Interviewer: The target is the TFIIS N-terminal domain of transcription factor IWS1 from Cryptococcus neoformans var. neoformans serotype D.

Its sequence is: EAVKRWLEPLPDKSLPSVGIQKAIFEVLPKMDLDTTTLKECRLGPIVLFYTKTKRVTPAINRQADALVQAWSRPIIKR

The starting minibinder is: SNSIAGLVPTSPTDPMLASIHSVILHYMKRNPDDEEVKRLIIKLLRLIIEDENVSESFRRVAREQLAMVLSQ

Here is the predicted structure of the unmutated complex.
């Protein structure tokens, strides 16, 4: 009966399963996403949340942090 | 204790999944031949489809994306 509000995050409720989290952080680094795509899909703030939240395992925190670091590296773009 | 229904949305997974579904669309349009990423996308989408904590709307989108990816 609870109303599902999928547009706005709730603290400490219904995070995706650890399996989904792991799969997300396995595929994202392999997509070679550029900053334009990251902005259009609004991934930056969400991945930053996963670097800091206590609601996930330390392994997920580290994977998210590695991803933010990879996305922040200077890249010679054409 | 008594954080109540009128103020509390029930599915905080949706912002992450909305972004993931968007990224999948952008990536697959540009990179239809990337078999490694495609396989990982299929794995992810199946996990989403089977997860009872994911909203019905996102499971439906995941099914649609999976069908699309598999038809490629």
């Amino acid at each position: 009966e609870a109303v599902k509000r999928w547009l706005e995050p709730l603290p400490d409720k219904s995070l995706p399963s650890v399996g989904i989290q792991k799969a997300i952080f396995e595929v994202l680094p392999k997509m070679d996403l550029d900053t334009t795509t990251l902005k259009e899909c609004r991934l930056g703030p969400i991945v930053l949340f996963y670097t800091k939240t206590k609601r996930v395992t330390p392994a997920i925190n580290r994977q998210a942090d590695a991803l933010v670091q990879a996305w922040s590296r200077p890249i010679i773009k054409r | 204790s008594n954080s109540i229904a009128g103020l509390v949305p029930t599915s905080p997974t949706d912002p992450m999944l909305a972004s993931i579904h968007s990224v999948i669309l952008h990536y697959m349009k540009r990179n239809p031949d990337d078999e490694e990423v495609k396989r990982l996308i299929i794995k992810l989408l199946r996990l989403i489809i089977e997860d009872e904590n994911v909203s019905e709307s996102f499971r439906r989108v995941a099914r649609e994306q999976l069908a699309m990816v598999l038809s490629q």

Designer: The structures and binding effects, however plausible, are all computed rather than measured.

Interviewer: Does the binder mutant with T13S, P15E and L70K hold the target more tightly than the starting design does?

Designer: Yes, slightly more tightly in the prediction, so it becomes the baseline. In the binder's first helix, S13 hydrogen-bonds to the backbone of target S14, replacing a backbone-to-backbone bond. Binder E15 rests against target I46, which the proline only grazes, while position 70 makes no lasting contact either way. The replacements arrive together, so none can take the credit.

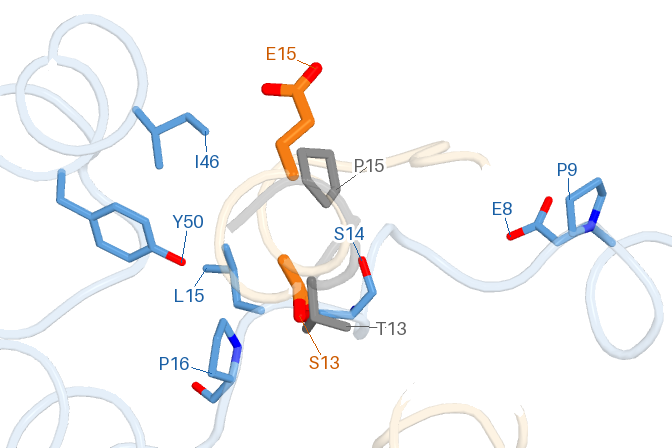
Binder replacements T13S and P15E, with old side chains in gray, new ones in orange and target residues, including S14, L15, P16 and I46, in blue. The close-ups each come from a single predicted structure, whose polar contacts are dashed; the text goes by what most predictions agree on, which may be fewer bonds.

Interviewer: Can you tell me whether binding gets worse or better with P12V?

Designer: Most likely neither, and the baseline stays. Valine keeps the proline's contact with target F49 and adds target L15. Either small nonpolar side chain seems adequate at the start of the first helix.

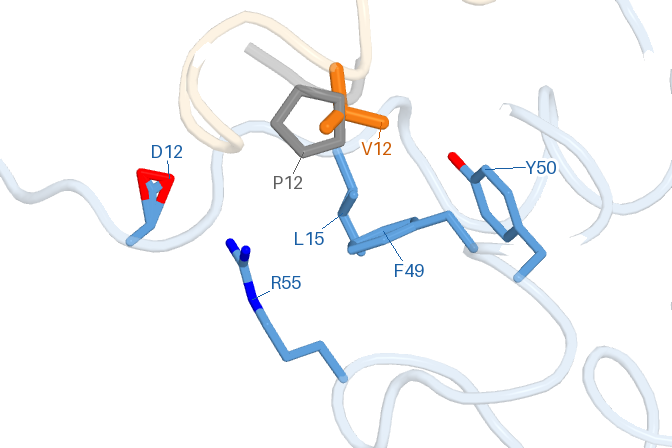
Binder replacement P12V, with target residues including L15, F49 and Y50.

Interviewer: Is binding lost with Y27A?

Designer: No, it's predicted to be preserved, leaving the baseline as it is. Alanine still touches target M31 from the first helix, as tyrosine does, which suggests that the aromatic ring is dispensable.

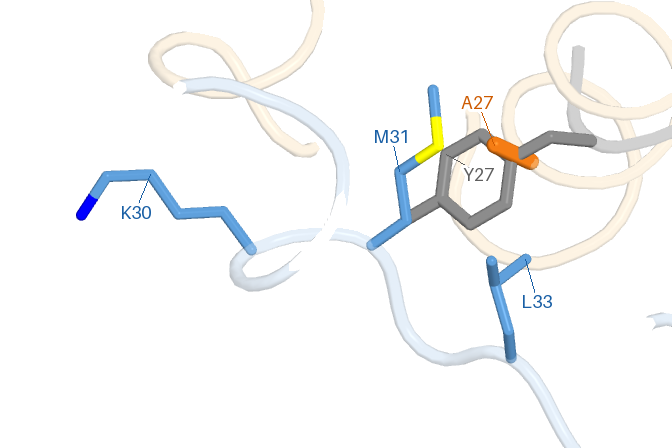
Binder replacement Y27A, with target K30, M31 and L33.

Interviewer: Does the V54F mutant bind more tightly than the baseline?

Designer: No, less tightly in the model, so V54 stays. This loop valine only brushes target I20, whereas phenylalanine lies against target P16 and I20. Meanwhile, binder S13 loses contact with target L15 and P16, and binder M16 with target F25. The bulky ring may make room for itself at the expense of the first helix.

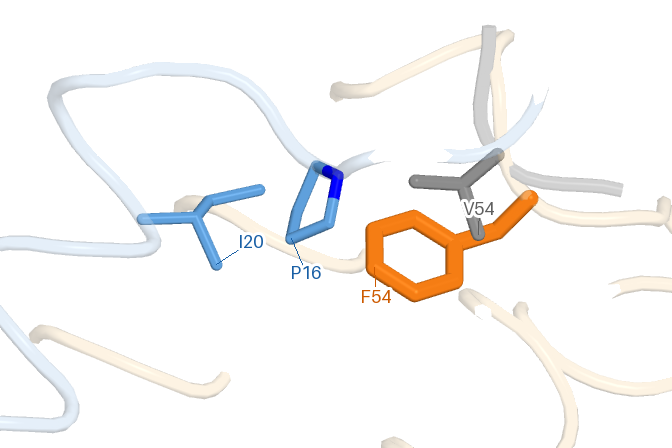
Binder replacement V54F, with target P16 and I20.

Interviewer: Does binding get worse or better with L40E and L44M together?

Designer: Neither, by the prediction, so the baseline holds. In the second helix, E40 trades leucine's packing against target K30 for a salt bridge, but sits near the like charge of target E26, which loses its salt bridge to binder K43. Binder M44 keeps target A23 and I24 and adds V27. The gains and losses may cancel.

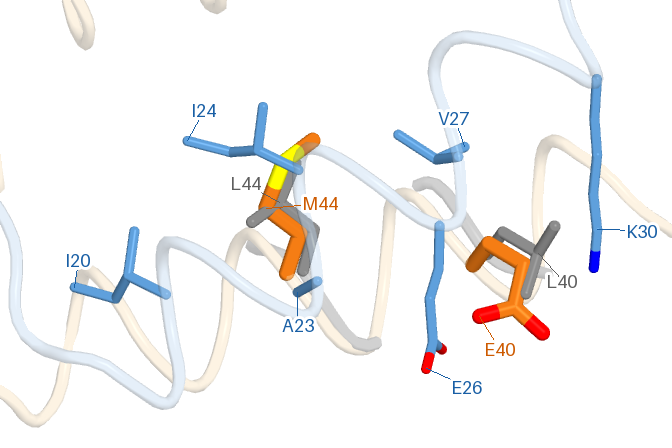
Binder replacements L40E and L44M, with target residues including A23, I24, E26, V27 and K30.

Interviewer: Is binding lost with E36D?

Designer: No, it's expected to be about the same, and the baseline keeps E36. That second-helix glutamate lies along target K30 and forms a salt bridge with it, while the shorter aspartate has no stable contact. The salt bridge may be worth little, as is common for charge pairs exposed to water.

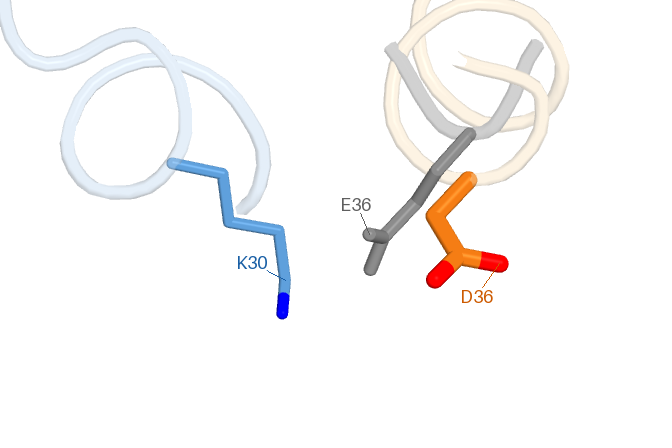
Binder replacement E36D, with target K30.

Interviewer: Does the L44Y mutant bind more tightly than the baseline?

Designer: No, just as tightly in the prediction, so it isn't kept. Tyrosine retains leucine's contacts with target A23 and I24 and reaches I20, but packing slips elsewhere, including that of binder M16 against target F25. There seems to be room for a larger side chain here, without any reward.

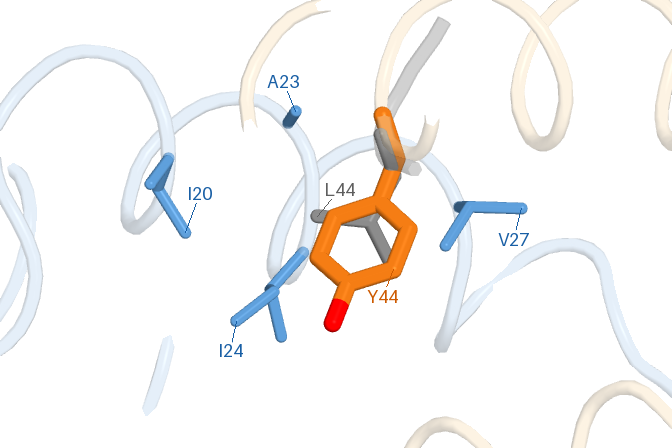
Binder replacement L44Y, with target I20, A23, I24 and V27.

Interviewer: Can you tell me whether binding gets worse or better with S13T, which restores the starting residue?

Designer: Slightly better, the model suggests, and this becomes the baseline. Like serine, threonine touches target L15 and P16 and hydrogen-bonds to the backbone of target S14. It also regains the backbone-to-backbone bond with S14 and bonds to the backbone of L15. Its branched side chain may steady the binder against this target loop. In hindsight, the first mutant probably owes its gain to its other replacements.

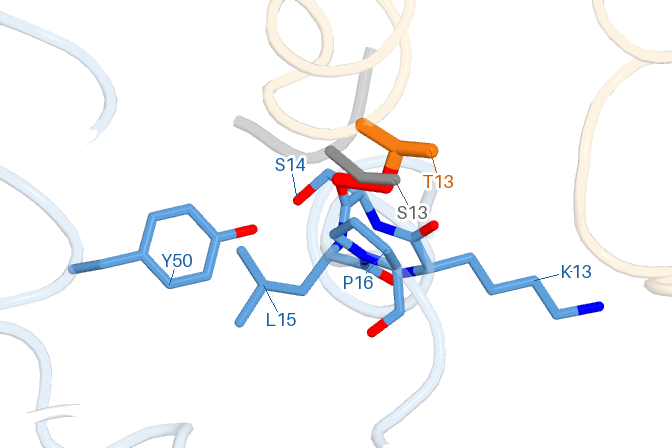
Binder replacement S13T, with target residues including S14, L15 and P16.

Interviewer: Is binding lost with V23L?

Designer: Yes, predicted binding declines slightly, so V23 stays. This first-helix valine nestles among target M31, L33 and C41. Leucine reaches target L43 as well, but binder I20 loses target L28, binder S22 loses target C41, and binder R30 loses its salt bridge with target D34. The extra bulk may nudge the helix out of place.

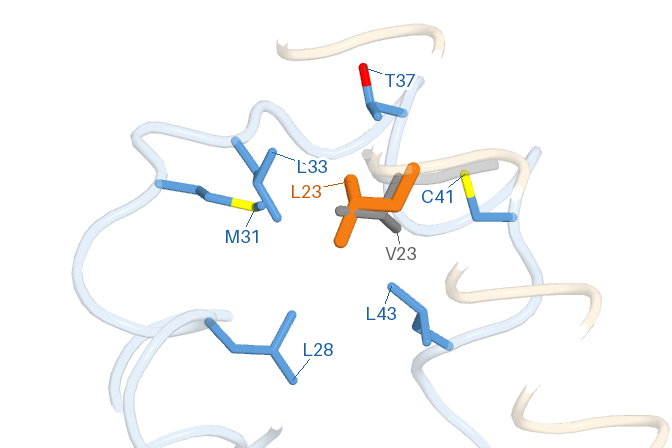
Binder replacement V23L, with target residues including M31, L33, C41 and L43.

Interviewer: Does the S19A mutant bind more tightly than the baseline?

Designer: Yes, slightly more tightly as computed, and it is carried forward. Serine hydrogen-bonds from the first helix to the backbone of target C41, whereas alanine only skims target C41, L43 and I46. The contacts alone don't explain the gain. Perhaps stripping water from a hydroxyl costs more here than its bond repays, and alanine also favors a helix.

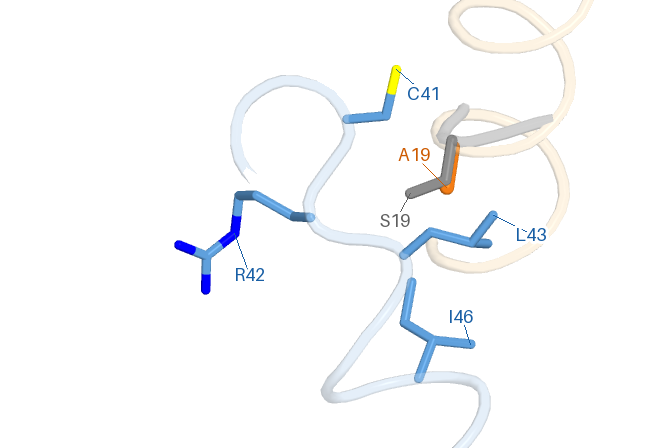
Binder replacement S19A, with target C41, R42, L43 and I46.

Interviewer: Does binding get worse or better with T13M, L40I and K43R?

Designer: Most likely neither, so the baseline is unchanged. Binder M13 gives up threonine's side-chain hydrogen bonds, but keeps the backbone bond to target S14 and lies along target S14, L15 and P16, which may compensate. The other replacements are conservative: binder I40 still meets target E26, V27 and K30, and binder R43 still pairs with target E26.

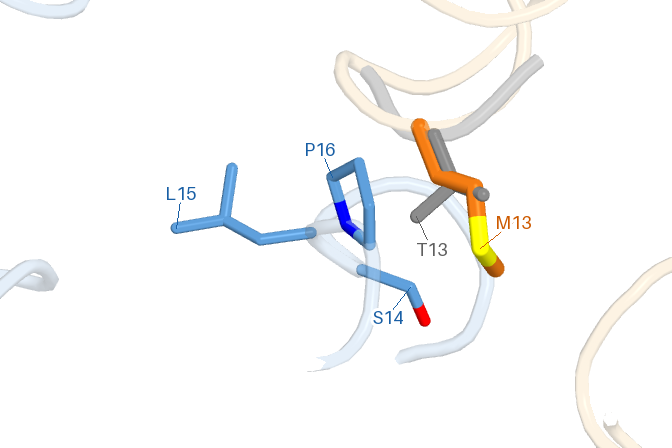
Binder replacement T13M, with target S14, L15 and P16.

Interviewer: Is binding lost with T13G and R30N?

Designer: Yes, modelled binding declines, and the mutant is set aside. Glycine keeps the backbone bond to target S14, but loses threonine's other hydrogen bonds and its contact with target P16. Binder position 30 has no persistent target partner in this comparison. I suspect the glycine, which is flexible and has no side chain to offer, but the two effects aren't separated.

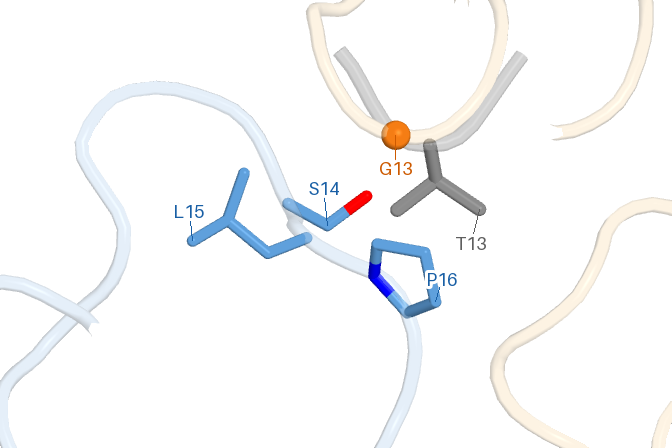
Binder replacement T13G, with target S14, L15 and P16.

Interviewer: Does the mutant with S11P and Y27H bind more tightly than the baseline?

Designer: No, it's predicted to bind less tightly, so neither is kept. In the loop before the first helix, P11 touches target L10, where serine only grazes target D12 and S14. Binder H27 keeps target M31 and adds a hydrogen bond to the backbone of target D32. However, binder T13 and M16 both lose target P16. The rigid proline may shift its neighbors, though the histidine could also be responsible.

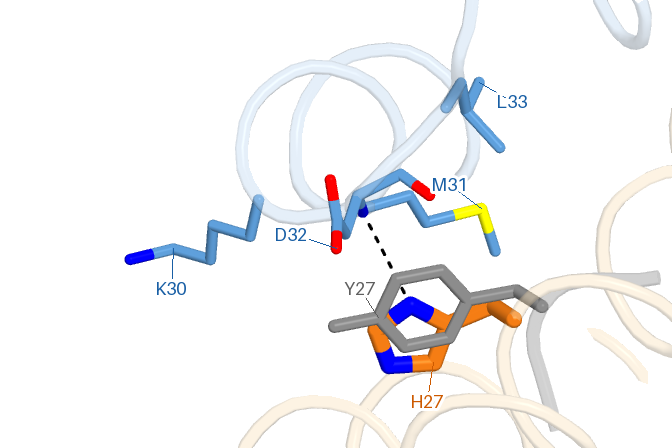
Binder replacement Y27H, with target K30, M31, D32 and L33.

Interviewer: Can you tell me whether binding gets worse or better with G6K?

Designer: Neither is expected, and the baseline stands. In the binder's N-terminal loop, neither glycine nor lysine settles against the target. Nearby binder P9 picks up target L7, E8 and L10, with no apparent net benefit.

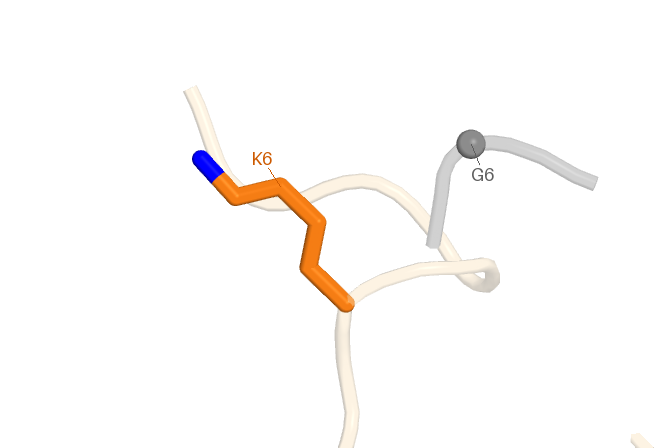
Binder replacement G6K, with the old binder laid onto the new pose and no target residue close enough to draw.

Interviewer: Is binding lost with E15V and S55K?

Designer: No, the prediction is a clear gain, and this becomes the baseline. In the first helix, V15 sits against target I46, which glutamate hardly reaches in the previous baseline. Loop position 55 makes no lasting contact as serine or lysine. A nonpolar partner for isoleucine is a plausible explanation, but both replacements also make the binder's net charge more positive, and neither appears alone.

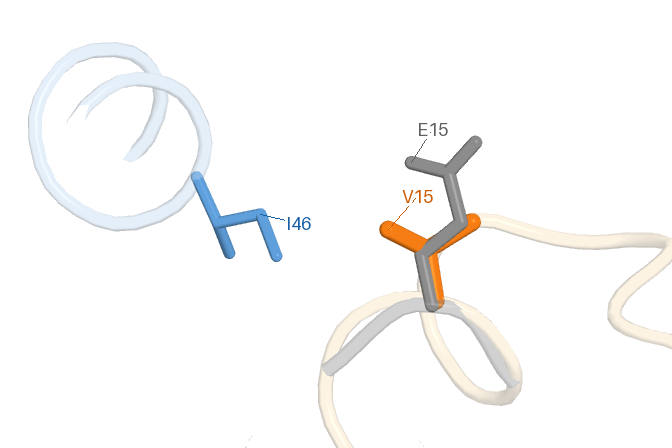
Binder replacement E15V, with target I46.

Interviewer: Does the H26R mutant bind more tightly than the baseline?

Designer: No, about as tightly in the model, so H26 stays. Arginine exchanges this first-helix histidine's contact with target C41 for packing and a salt bridge with target E40. It looks like an even trade.

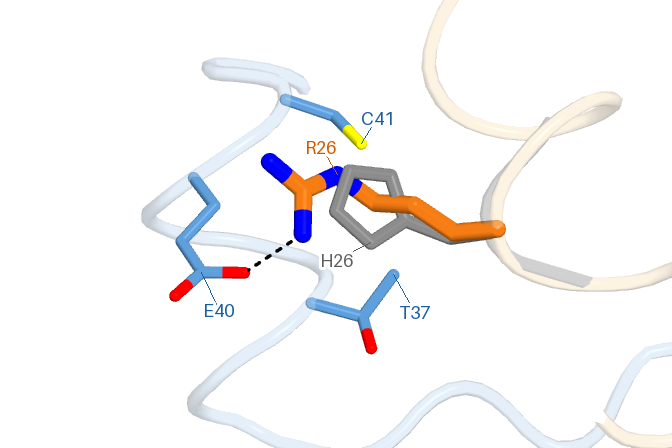
Binder replacement H26R, with target T37, E40 and C41.

Interviewer: Which design comes out best overall?

Designer: The one carrying P15V, S19A, S55K and L70K relative to the start, with T13 restored. It is predicted to bind far better than the starting design, and its interface is modelled with confidence.

Its sequence is: SNSIAGLVPTSPTDVMLAAIHSVILHYMKRNPDDEEVKRLIIKLLRLIIEDENVKESFRRVAREQLAMVKSQ

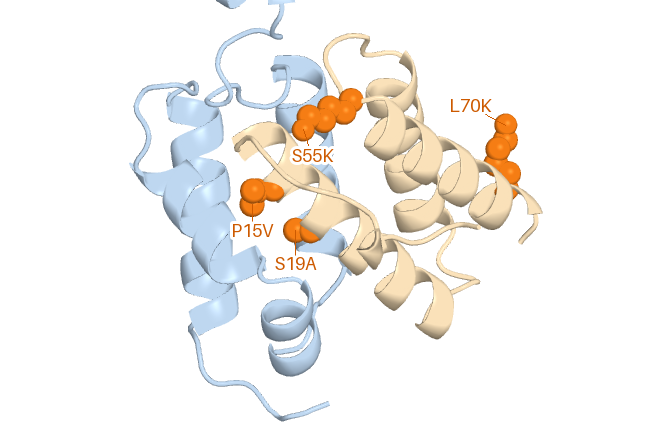
The whole final complex, with the target in pale blue, the binder in pale orange and the side chains that differ from the start as orange spheres.

Interviewer: What does this target want from a binder?

Designer: The predictions favor two helices presenting nonpolar side chains to its hydrophobic face. From the first, binder M16 meets target I24, I46 and Y50, binder I20 meets target I24 and L28, and binder V23 fits among target M31, L33, C41 and L43. From the second, binder V37, L40, I41, L44 and I48 cover the target helix from I20 to M31. Several of these are never varied, so their importance is inferred from contacts.

Compact residues are favored along the binder's first helix: alanine over serine at 19, valine over leucine at 23, and possibly valine at 15. Binder position 13 does well with a backbone bond to target S14 plus a side chain that engages the same loop. Threonine edges out serine, and methionine appears tolerated.

Binder E36 and K43 pair with target K30 and E26, but mutants that remove or rearrange those pairs show little change in predicted binding. Enlarging binder position 44 brings nothing either. The predictions argue against extra bulk at binder positions 23 and 54 and, less certainly because they come in pairs, against T13G with R30N and S11P with Y27H.